# Fitting a nanobody to an actinomycete RNA-binding protein

The surface this nanobody covers is a helical patch on an RNA-binding protein from Actinomycetes. Leucines give the patch a hydrophobic center, while lysines and small polar residues lie around it.

Target sequence: MVSRLVSDRGWNESVTSARVFAQWARLVGEDVAEHAQPVALKDGELTVRASSTAWATQLRLLQGKLLHKIAAGVGNGVVKRMRIQGPTAPSWRKGPRHVPGRGPRDTYG

Starting nanobody: QVQLVESGGGLVQAGGSLRLSCAASGITLSNYVVGWYRQAPGKERELVAGINDDGSIIYYADSVKGRFTISRDNAKNTVYLQMNSLKPEDTAVYYCAAWTLDDGFTPYWGQGTQVTVSS

All structures and outcomes here are computed, with each design judged at its predicted interface rather than measured.

Residues are numbered sequentially along each chain. Those on the target are always labelled as such, and the rest belong to the binder, whose binding loops are CDR1, CDR2 and CDR3. Each design is made from the parent sequence, the best so far, and its swaps carry forward only if it improves on that sequence.

## 1. N52D/W99F/L101D

Problem: In CDR2, N52 grazes target L61. In CDR3, W99 rests on target L62, and L101 on target K65, L66 and K69. Consider N52D/W99F/L101D. Does it raise, lower or preserve predicted binding?

Solution: It lowers predicted binding. No reliable bound arrangement emerges. Aspartate might seem suited to the lysines, but it probably cannot replace leucine's packing against their hydrocarbon stems and target L66. The other swaps may also contribute.

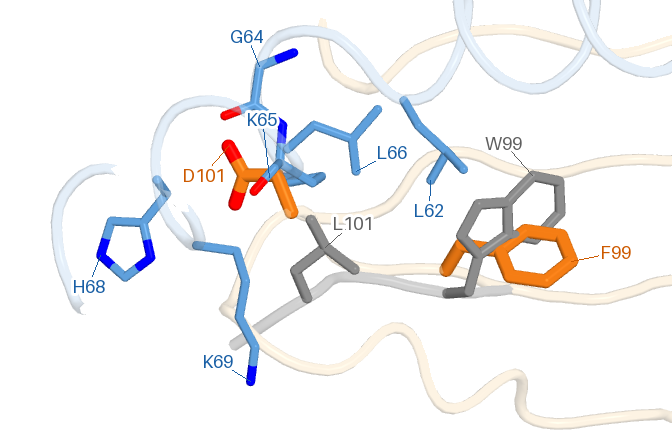
L101D and W99F overlaid on the parent pose near target L62, K65, L66 and K69, with old side chains gray, new ones orange and target residues blue. Here and below, any dashes link polar atoms that lie close in one sampled model; the discussion ignores those that don't recur across predictions.

## 2. Y59K/T100Y

Problem: Y59 in CDR2 lies against target T57 and L61, while T100 in CDR3 skims target K65. Would Y59K/T100Y be predicted to bind better or worse than the parent sequence?

Solution: Worse, by this prediction. The binder's placement is uncertain, so losing one aromatic ring cannot be separated from having to accommodate another.

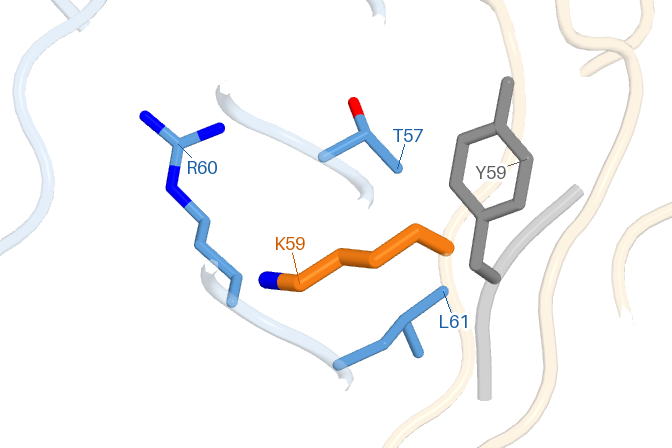
Y59K beside target T57, R60 and L61.

## 3. V33Q/Y59T/L101M

Problem: V33 in CDR1 meets target L61, Y59 meets target T57 and L61, and L101 meets target K65, L66 and K69. Would you expect V33Q/Y59T/L101M to destabilize the complex?

Solution: Yes, the modelled complex is likely destabilized. Its contacts are unresolved, though polar glutamine and small threonine plausibly cover target L61 less well.

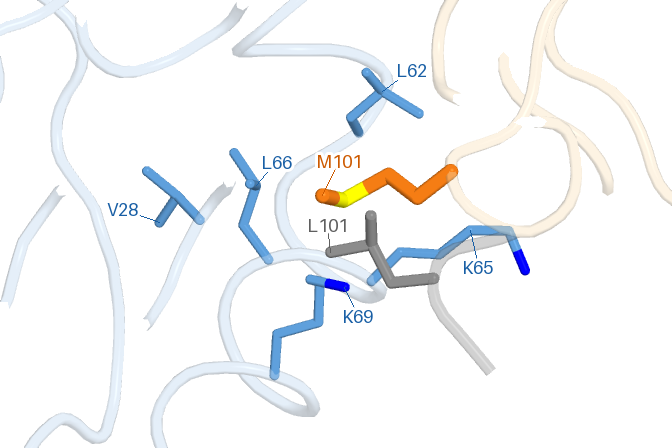
L101M among target V28, L62, K65, L66 and K69.

## 4. N31D/I57L

Problem: N31 in CDR1 has a backbone hydrogen bond with target K65, and I57 in CDR2 leans on target L61. What is your best estimate: does N31D/I57L strengthen, weaken or preserve binding?

Solution: It strengthens binding, by this estimate, and becomes the parent sequence. D31 only brushes target K65, and L57 target R60 and L61, but W99 gains packing against target Q58. That contact, or aspartate's attraction to lysine, may explain the gain.

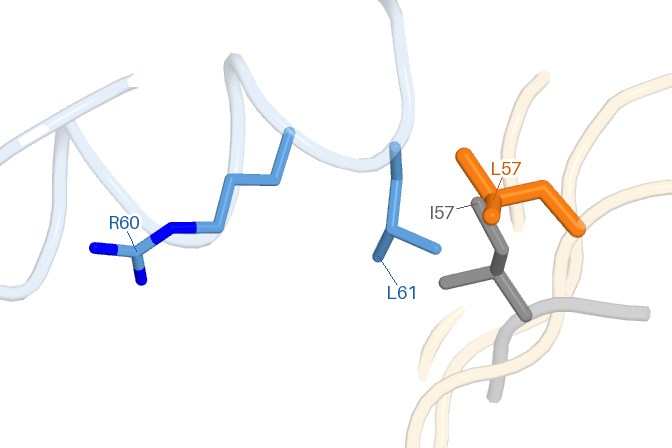
I57L beside target R60 and L61.

## 5. D31Y/Y59M

Problem: D31 lightly touches target K65, and Y59 now only grazes target T57 and L61. Following D31Y/Y59M, how does predicted binding compare with that of the parent sequence?

Solution: The design is predicted to bind better, and both swaps carry forward. Y31 remains at the edge of target K65, while M59 settles against target R60 and L61. Flexible methionine may fit here better than a ring, although neither swap is tested alone.

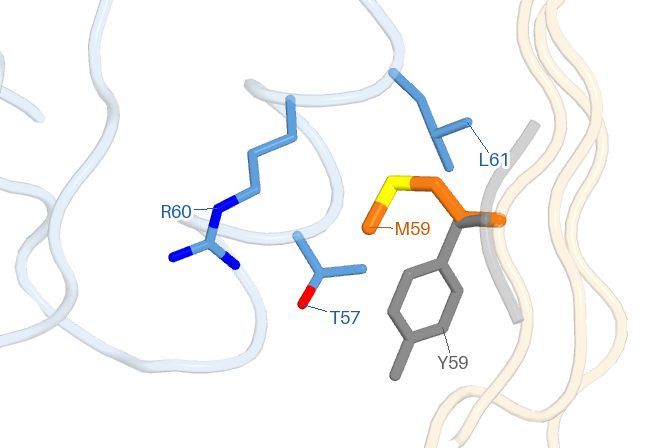
Y59M beside target T57, R60 and L61.

## 6. M59K/W99F

Problem: M59 contacts target R60 and L61. W99 covers target Q58, L61 and L62 and hydrogen-bonds to the backbone of target Q58. Does M59K/W99F undermine what the parent sequence does well?

Solution: Yes, it severely undermines predicted binding. No dependable pose remains. Phenylalanine is smaller than tryptophan and lacks its ring NH, so it probably sacrifices both packing and the hydrogen bond. Lysine's share is unknown.

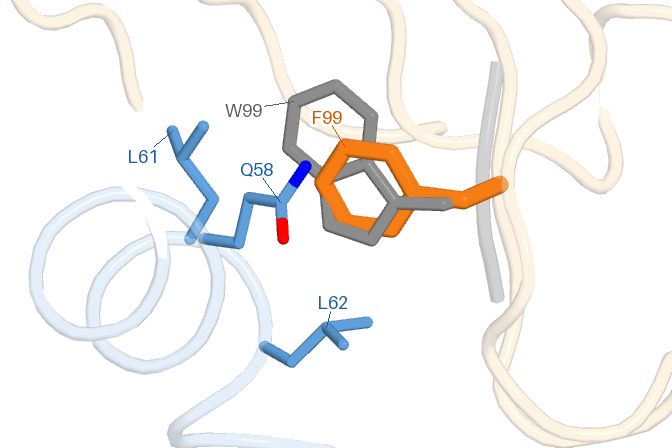
W99F beside target Q58, L61 and L62.

## 7. G50D/D53I

Problem: In CDR2, G50 just reaches target L61, while D53 lies against target K65 and forms a salt bridge with it. Consider G50D/D53I. Does predicted binding rise, fall or hold?

Solution: Predicted binding falls sharply. The model cannot place the binder with confidence. Isoleucine cannot form the salt bridge, and aspartate may force a charge into a tight space beside target L61.

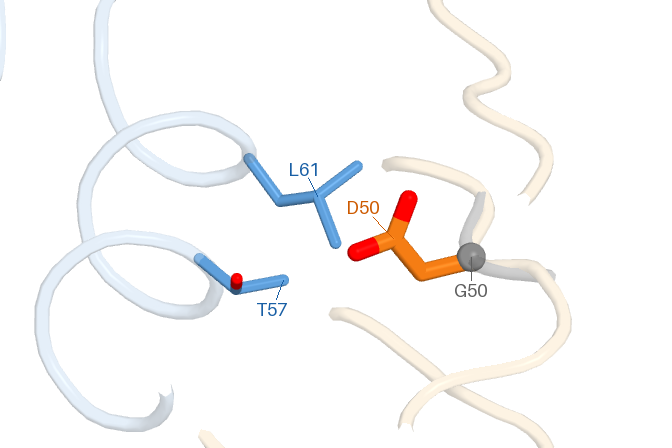
G50D overlaid on the parent pose near target T57 and L61.

## 8. M59K/T100M/P107M

Problem: M59 rests on target R60 and L61, T100 skims target L62 and K65, and P107 in CDR3 contacts target Q58 and Y108. Would M59K/T100M/P107M be expected to bind better or worse than the parent sequence?

Solution: Better, as modelled, and all three swaps carry forward. K59 lies along target T57 and L61, presumably using its hydrocarbon stem. M100 grazes target L62, and M107 target Q58.

The binder also shifts. Framework Y37 gains a hydrogen bond to target Q58, and D102 a backbone hydrogen bond with target K69, while D53 loses its packing against target K65, and F105 against target L59. The gain may come from this overall resettling. Because M59K is tolerated here, W99F looks the likelier liability in design 6.

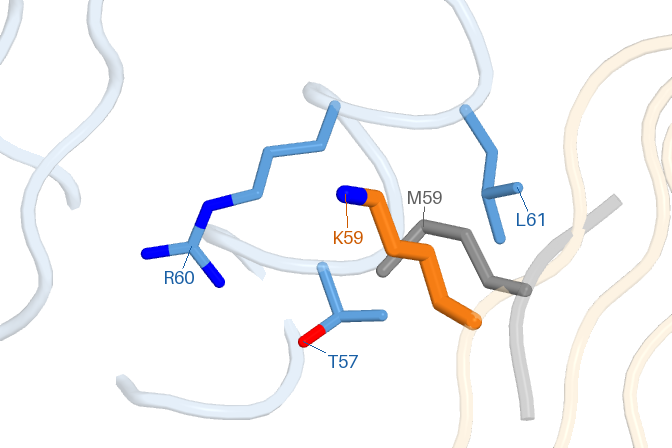
M59K beside target T57, R60 and L61.

## 9. K59Y/W99L/M107L

Problem: K59 contacts target T57 and L61, and M107 brushes target Q58. W99 keeps its hydrogen bond and covers target Q58, L61 and L62. Would you expect K59Y/W99L/M107L to destabilize the complex?

Solution: Yes, the prediction is a large destabilization. No trustworthy pose results. Earlier parent sequences accommodate Y59, so suspicion falls more on W99L, which gives up both a broad ring and a hydrogen-bond donor.

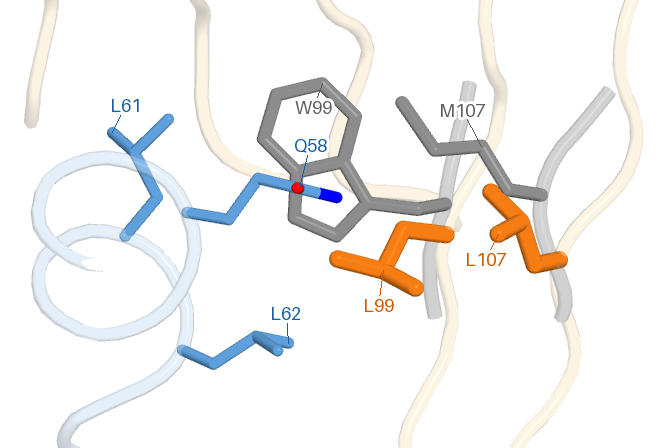
W99L and M107L near target Q58, L61 and L62.

## 10. L101F/D102P

Problem: L101 nestles against target L62, L66 and K69, and D102 has its backbone hydrogen bond with target K69. Would you estimate that L101F/D102P strengthens, weakens or preserves binding?

Solution: It greatly weakens binding, by this estimate. The new contacts are uncertain. Phenylalanine may be too bulky for leucine's place, while proline restricts the loop and removes a backbone NH.

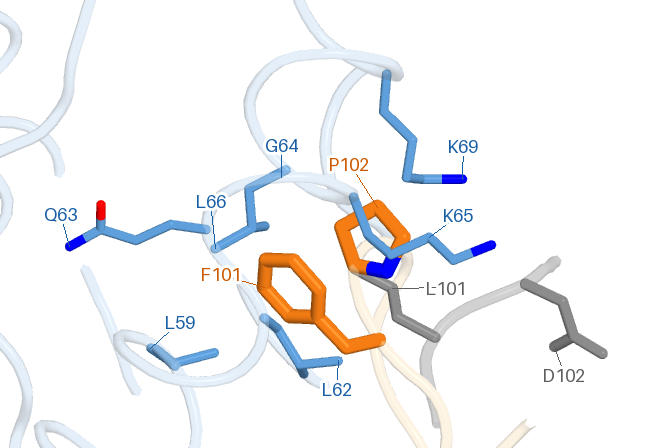
L101F and D102P overlaid on the parent pose near target L62, K65, L66 and K69.

## 11. W99S/M107H

Problem: W99 spans target Q58, L61 and L62, bonding to the backbone of the first, which M107 also grazes. Following W99S/M107H, how does the binder compare with the parent sequence?

Solution: It is predicted to bind far worse. In a shifted pose, S99 hydrogen-bonds to target Q58 and H107 meets target W55, but K59 loses its packing against target L61. A hydrogen bond apparently cannot make up for tryptophan's hydrophobic coverage.

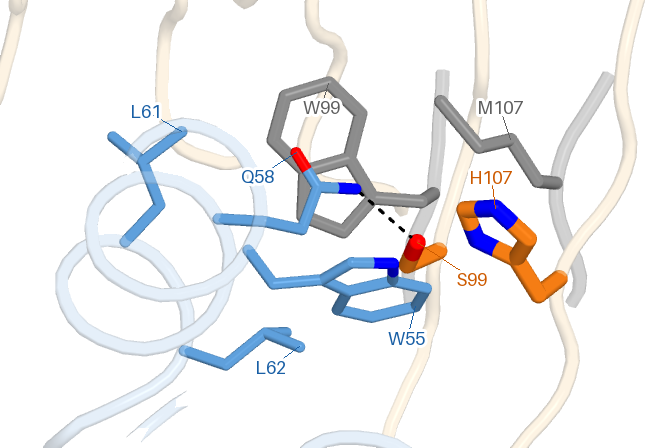
W99S and M107H near target W55, Q58, L61 and L62.

## 12. V33I/L101M

Problem: V33 sits against target L61 and L62, and L101 against target L62, L66 and K69. Does V33I/L101M undermine the parent sequence's fit?

Solution: Yes, the computed fit is far poorer. No convincing pose is found. Both swaps stay hydrophobic, which suggests that exact size and shape matter at one or both positions.

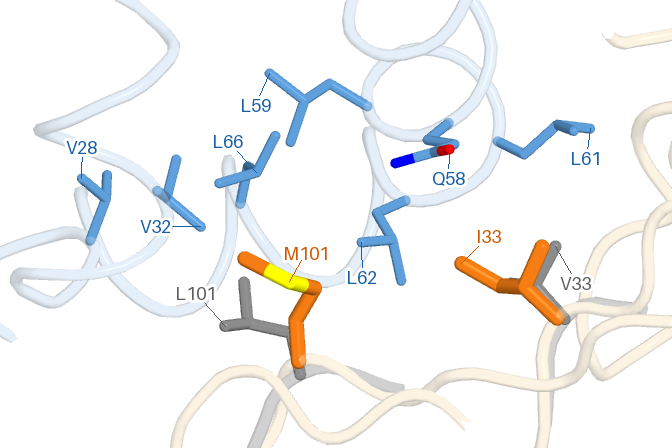
L101M and V33I overlaid on the parent pose near target V28, L61, L62 and L66.

## 13. I51L/D53T/L101Q

Problem: In CDR2, I51 skims target L61 and D53 now only brushes target K65. L101 contacts target L62, L66 and K69. Consider I51L/D53T/L101Q. Does it raise, lower or preserve modelled binding?

Solution: It lowers modelled binding steeply. The placement is unreliable, but putting glutamine's polar amide against target leucines is a plausible cost.

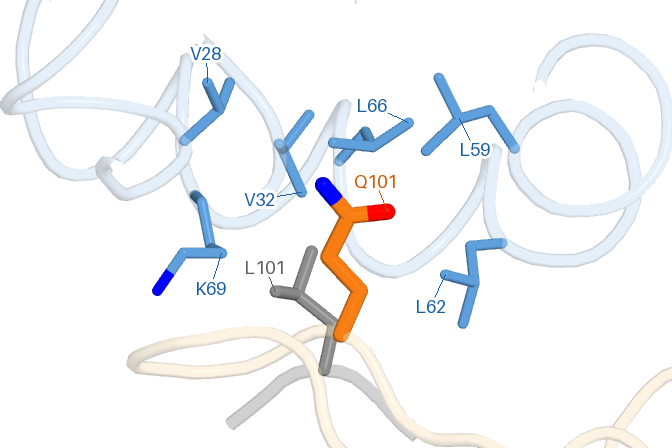
L101Q overlaid on the parent pose near target L62, L66 and K69.

## 14. I58V/D102L/F105Y

Problem: I58 in CDR2 grazes target L61. In CDR3, D102 hydrogen-bonds with target K69, and F105 rests among target D31, V32, W55 and L62. Would I58V/D102L/F105Y be predicted to bind better or worse than the parent sequence?

Solution: Far worse, in the prediction. No clear pose emerges. Tyrosine's hydroxyl may suit this largely nonpolar niche poorly, and D102L removes a negative charge near target K69.

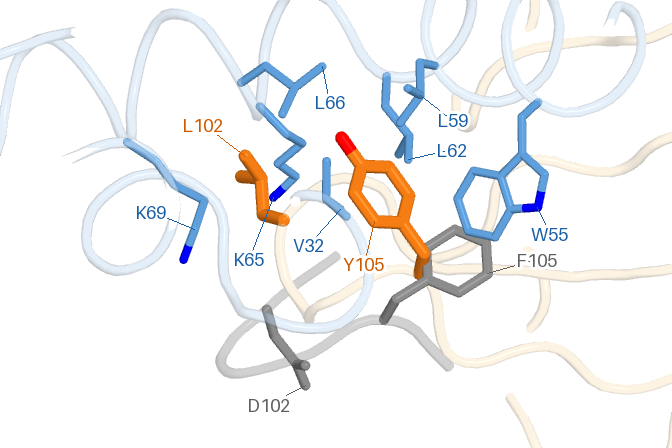
F105Y and D102L overlaid on the parent pose near target V32, W55, L62 and K69.

## 15. V33S/G50S/I58V

Problem: V33 presses on target L61 and L62, while G50 and I58 just reach target L61. Would you expect V33S/G50S/I58V to destabilize the complex?

Solution: Yes, the modelled complex is likely much less stable. Its geometry is unresolved. All three swaps border target L61, and the serines may make its surroundings too polar.

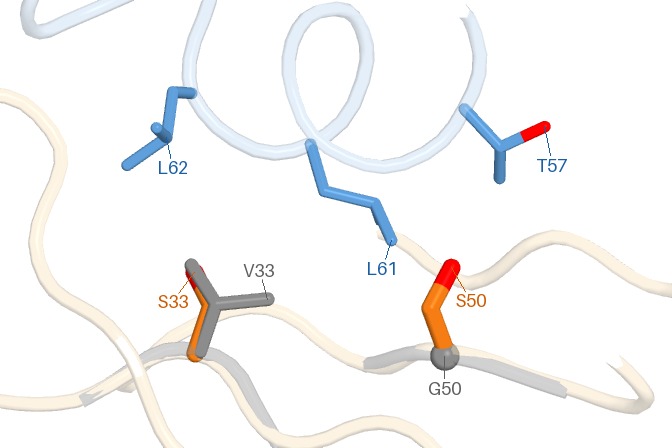
V33S and G50S overlaid on the parent pose near target T57, L61 and L62.

## 16. V33I/I58E

Problem: V33 contacts target L61 and L62, with I58 at the fringe of target L61. What is your estimate for V33I/I58E: stronger, weaker or unchanged binding?

Solution: Much weaker, by the computed estimate. The binder has no well-defined placement. As in design 12, isoleucine may crowd the target leucines, although glutamate's new charge could also be responsible.

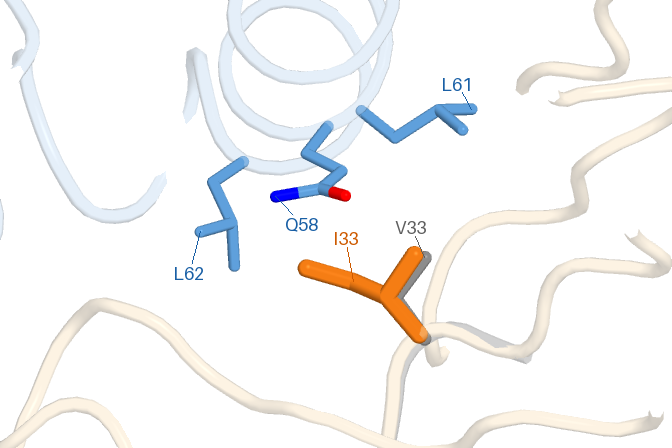
V33I beside target Q58, L61 and L62.

## 17. I51T/L101W/F105Q

Problem: I51 brushes target L61, L101 meets target L62, L66 and K69, and F105 meets target D31, V32, W55 and L62. Following I51T/L101W/F105Q, how does the binder compare with the parent sequence?

Solution: It is expected to bind far worse. Its contacts cannot be assigned reliably. Tryptophan may overfill leucine's space, while glutamine gives up an aromatic packing surface.

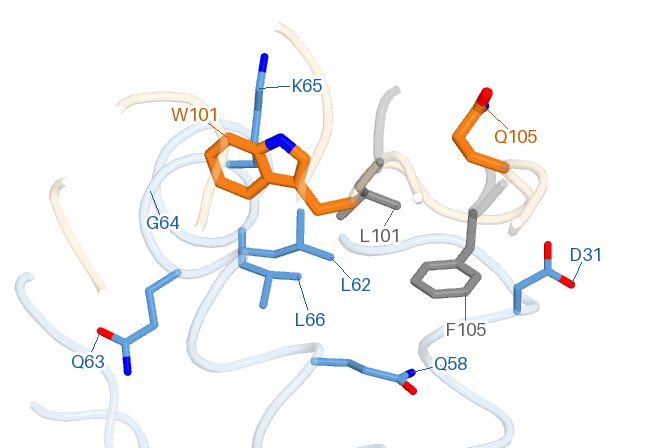
L101W and F105Q overlaid on the parent pose near target D31, L62, K65 and L66.

## 18. D102E/F105P

Problem: D102 shares a backbone hydrogen bond with target K69, and F105 lies against target D31, V32, W55 and L62. Does D102E/F105P undermine what the parent sequence achieves?

Solution: Yes, predicted binding suffers heavily. No credible pose remains. Glutamate keeps the charge, so the likelier cause is proline, which removes the aromatic ring and constrains CDR3.

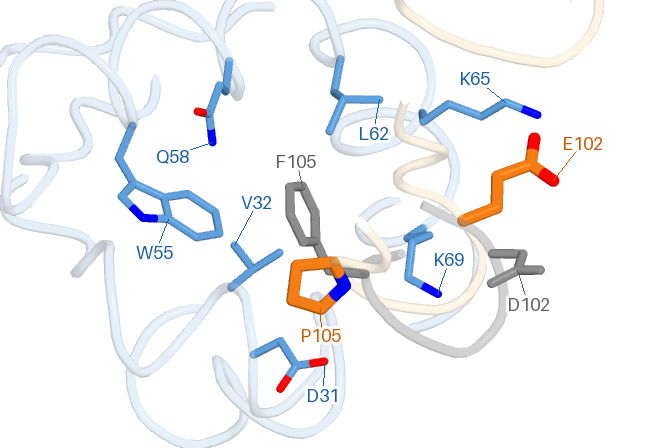
F105P and D102E overlaid on the parent pose near target D31, V32, W55, L62 and K69.

## What the target wants

The best overall is design 8, which differs from the start by N31Y/I57L/Y59K/T100M/P107M. It is predicted to bind far better than the starting nanobody, with moderate confidence in its interface.

Final sequence: QVQLVESGGGLVQAGGSLRLSCAASGITLSYYVVGWYRQAPGKERELVAGINDDGSLIKYADSVKGRFTISRDNAKNTVYLQMNSLKPEDTAVYYCAAWMLDDGFTMYWGQGTQVTVSS

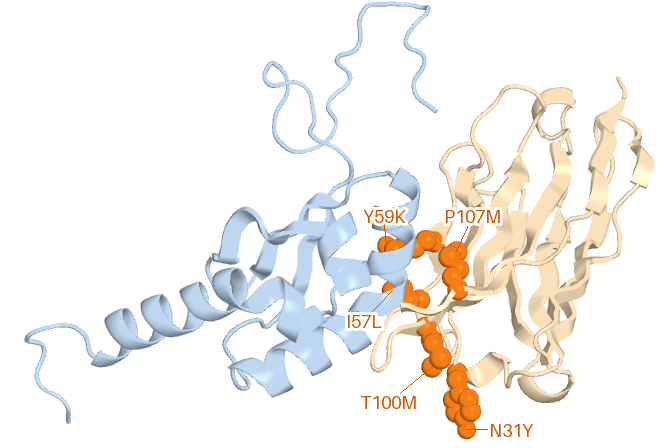
The whole final complex, with the target pale blue, the binder pale orange and side chains that differ from the start as orange spheres.

The predictions favor a closely fitted hydrophobic cover over target L61, L62 and L66. W99 supplies a broad ring and a hydrogen bond to the backbone of target Q58. V33 provides a small branched side chain, L101 a medium aliphatic one, and F105 a nonpolar ring beside target V32 and W55. Every design that alters one of these fares worse, though swaps always come in groups, so their individual roles are inferred.

Around that core, the predictions favor hydrogen bonds from Y37 to target Q58 and between D102 and target K69, with framework L47 against target T57 and L57 against target L61. There is more freedom at binder positions 31, 57, 59, 100 and 107, and a long, flexible methionine or lysine appears to suit position 59. The predictions argue against shrinking W99, adding polarity against the target leucines, enlarging V33 or L101, or placing proline at binder positions 102 or 105.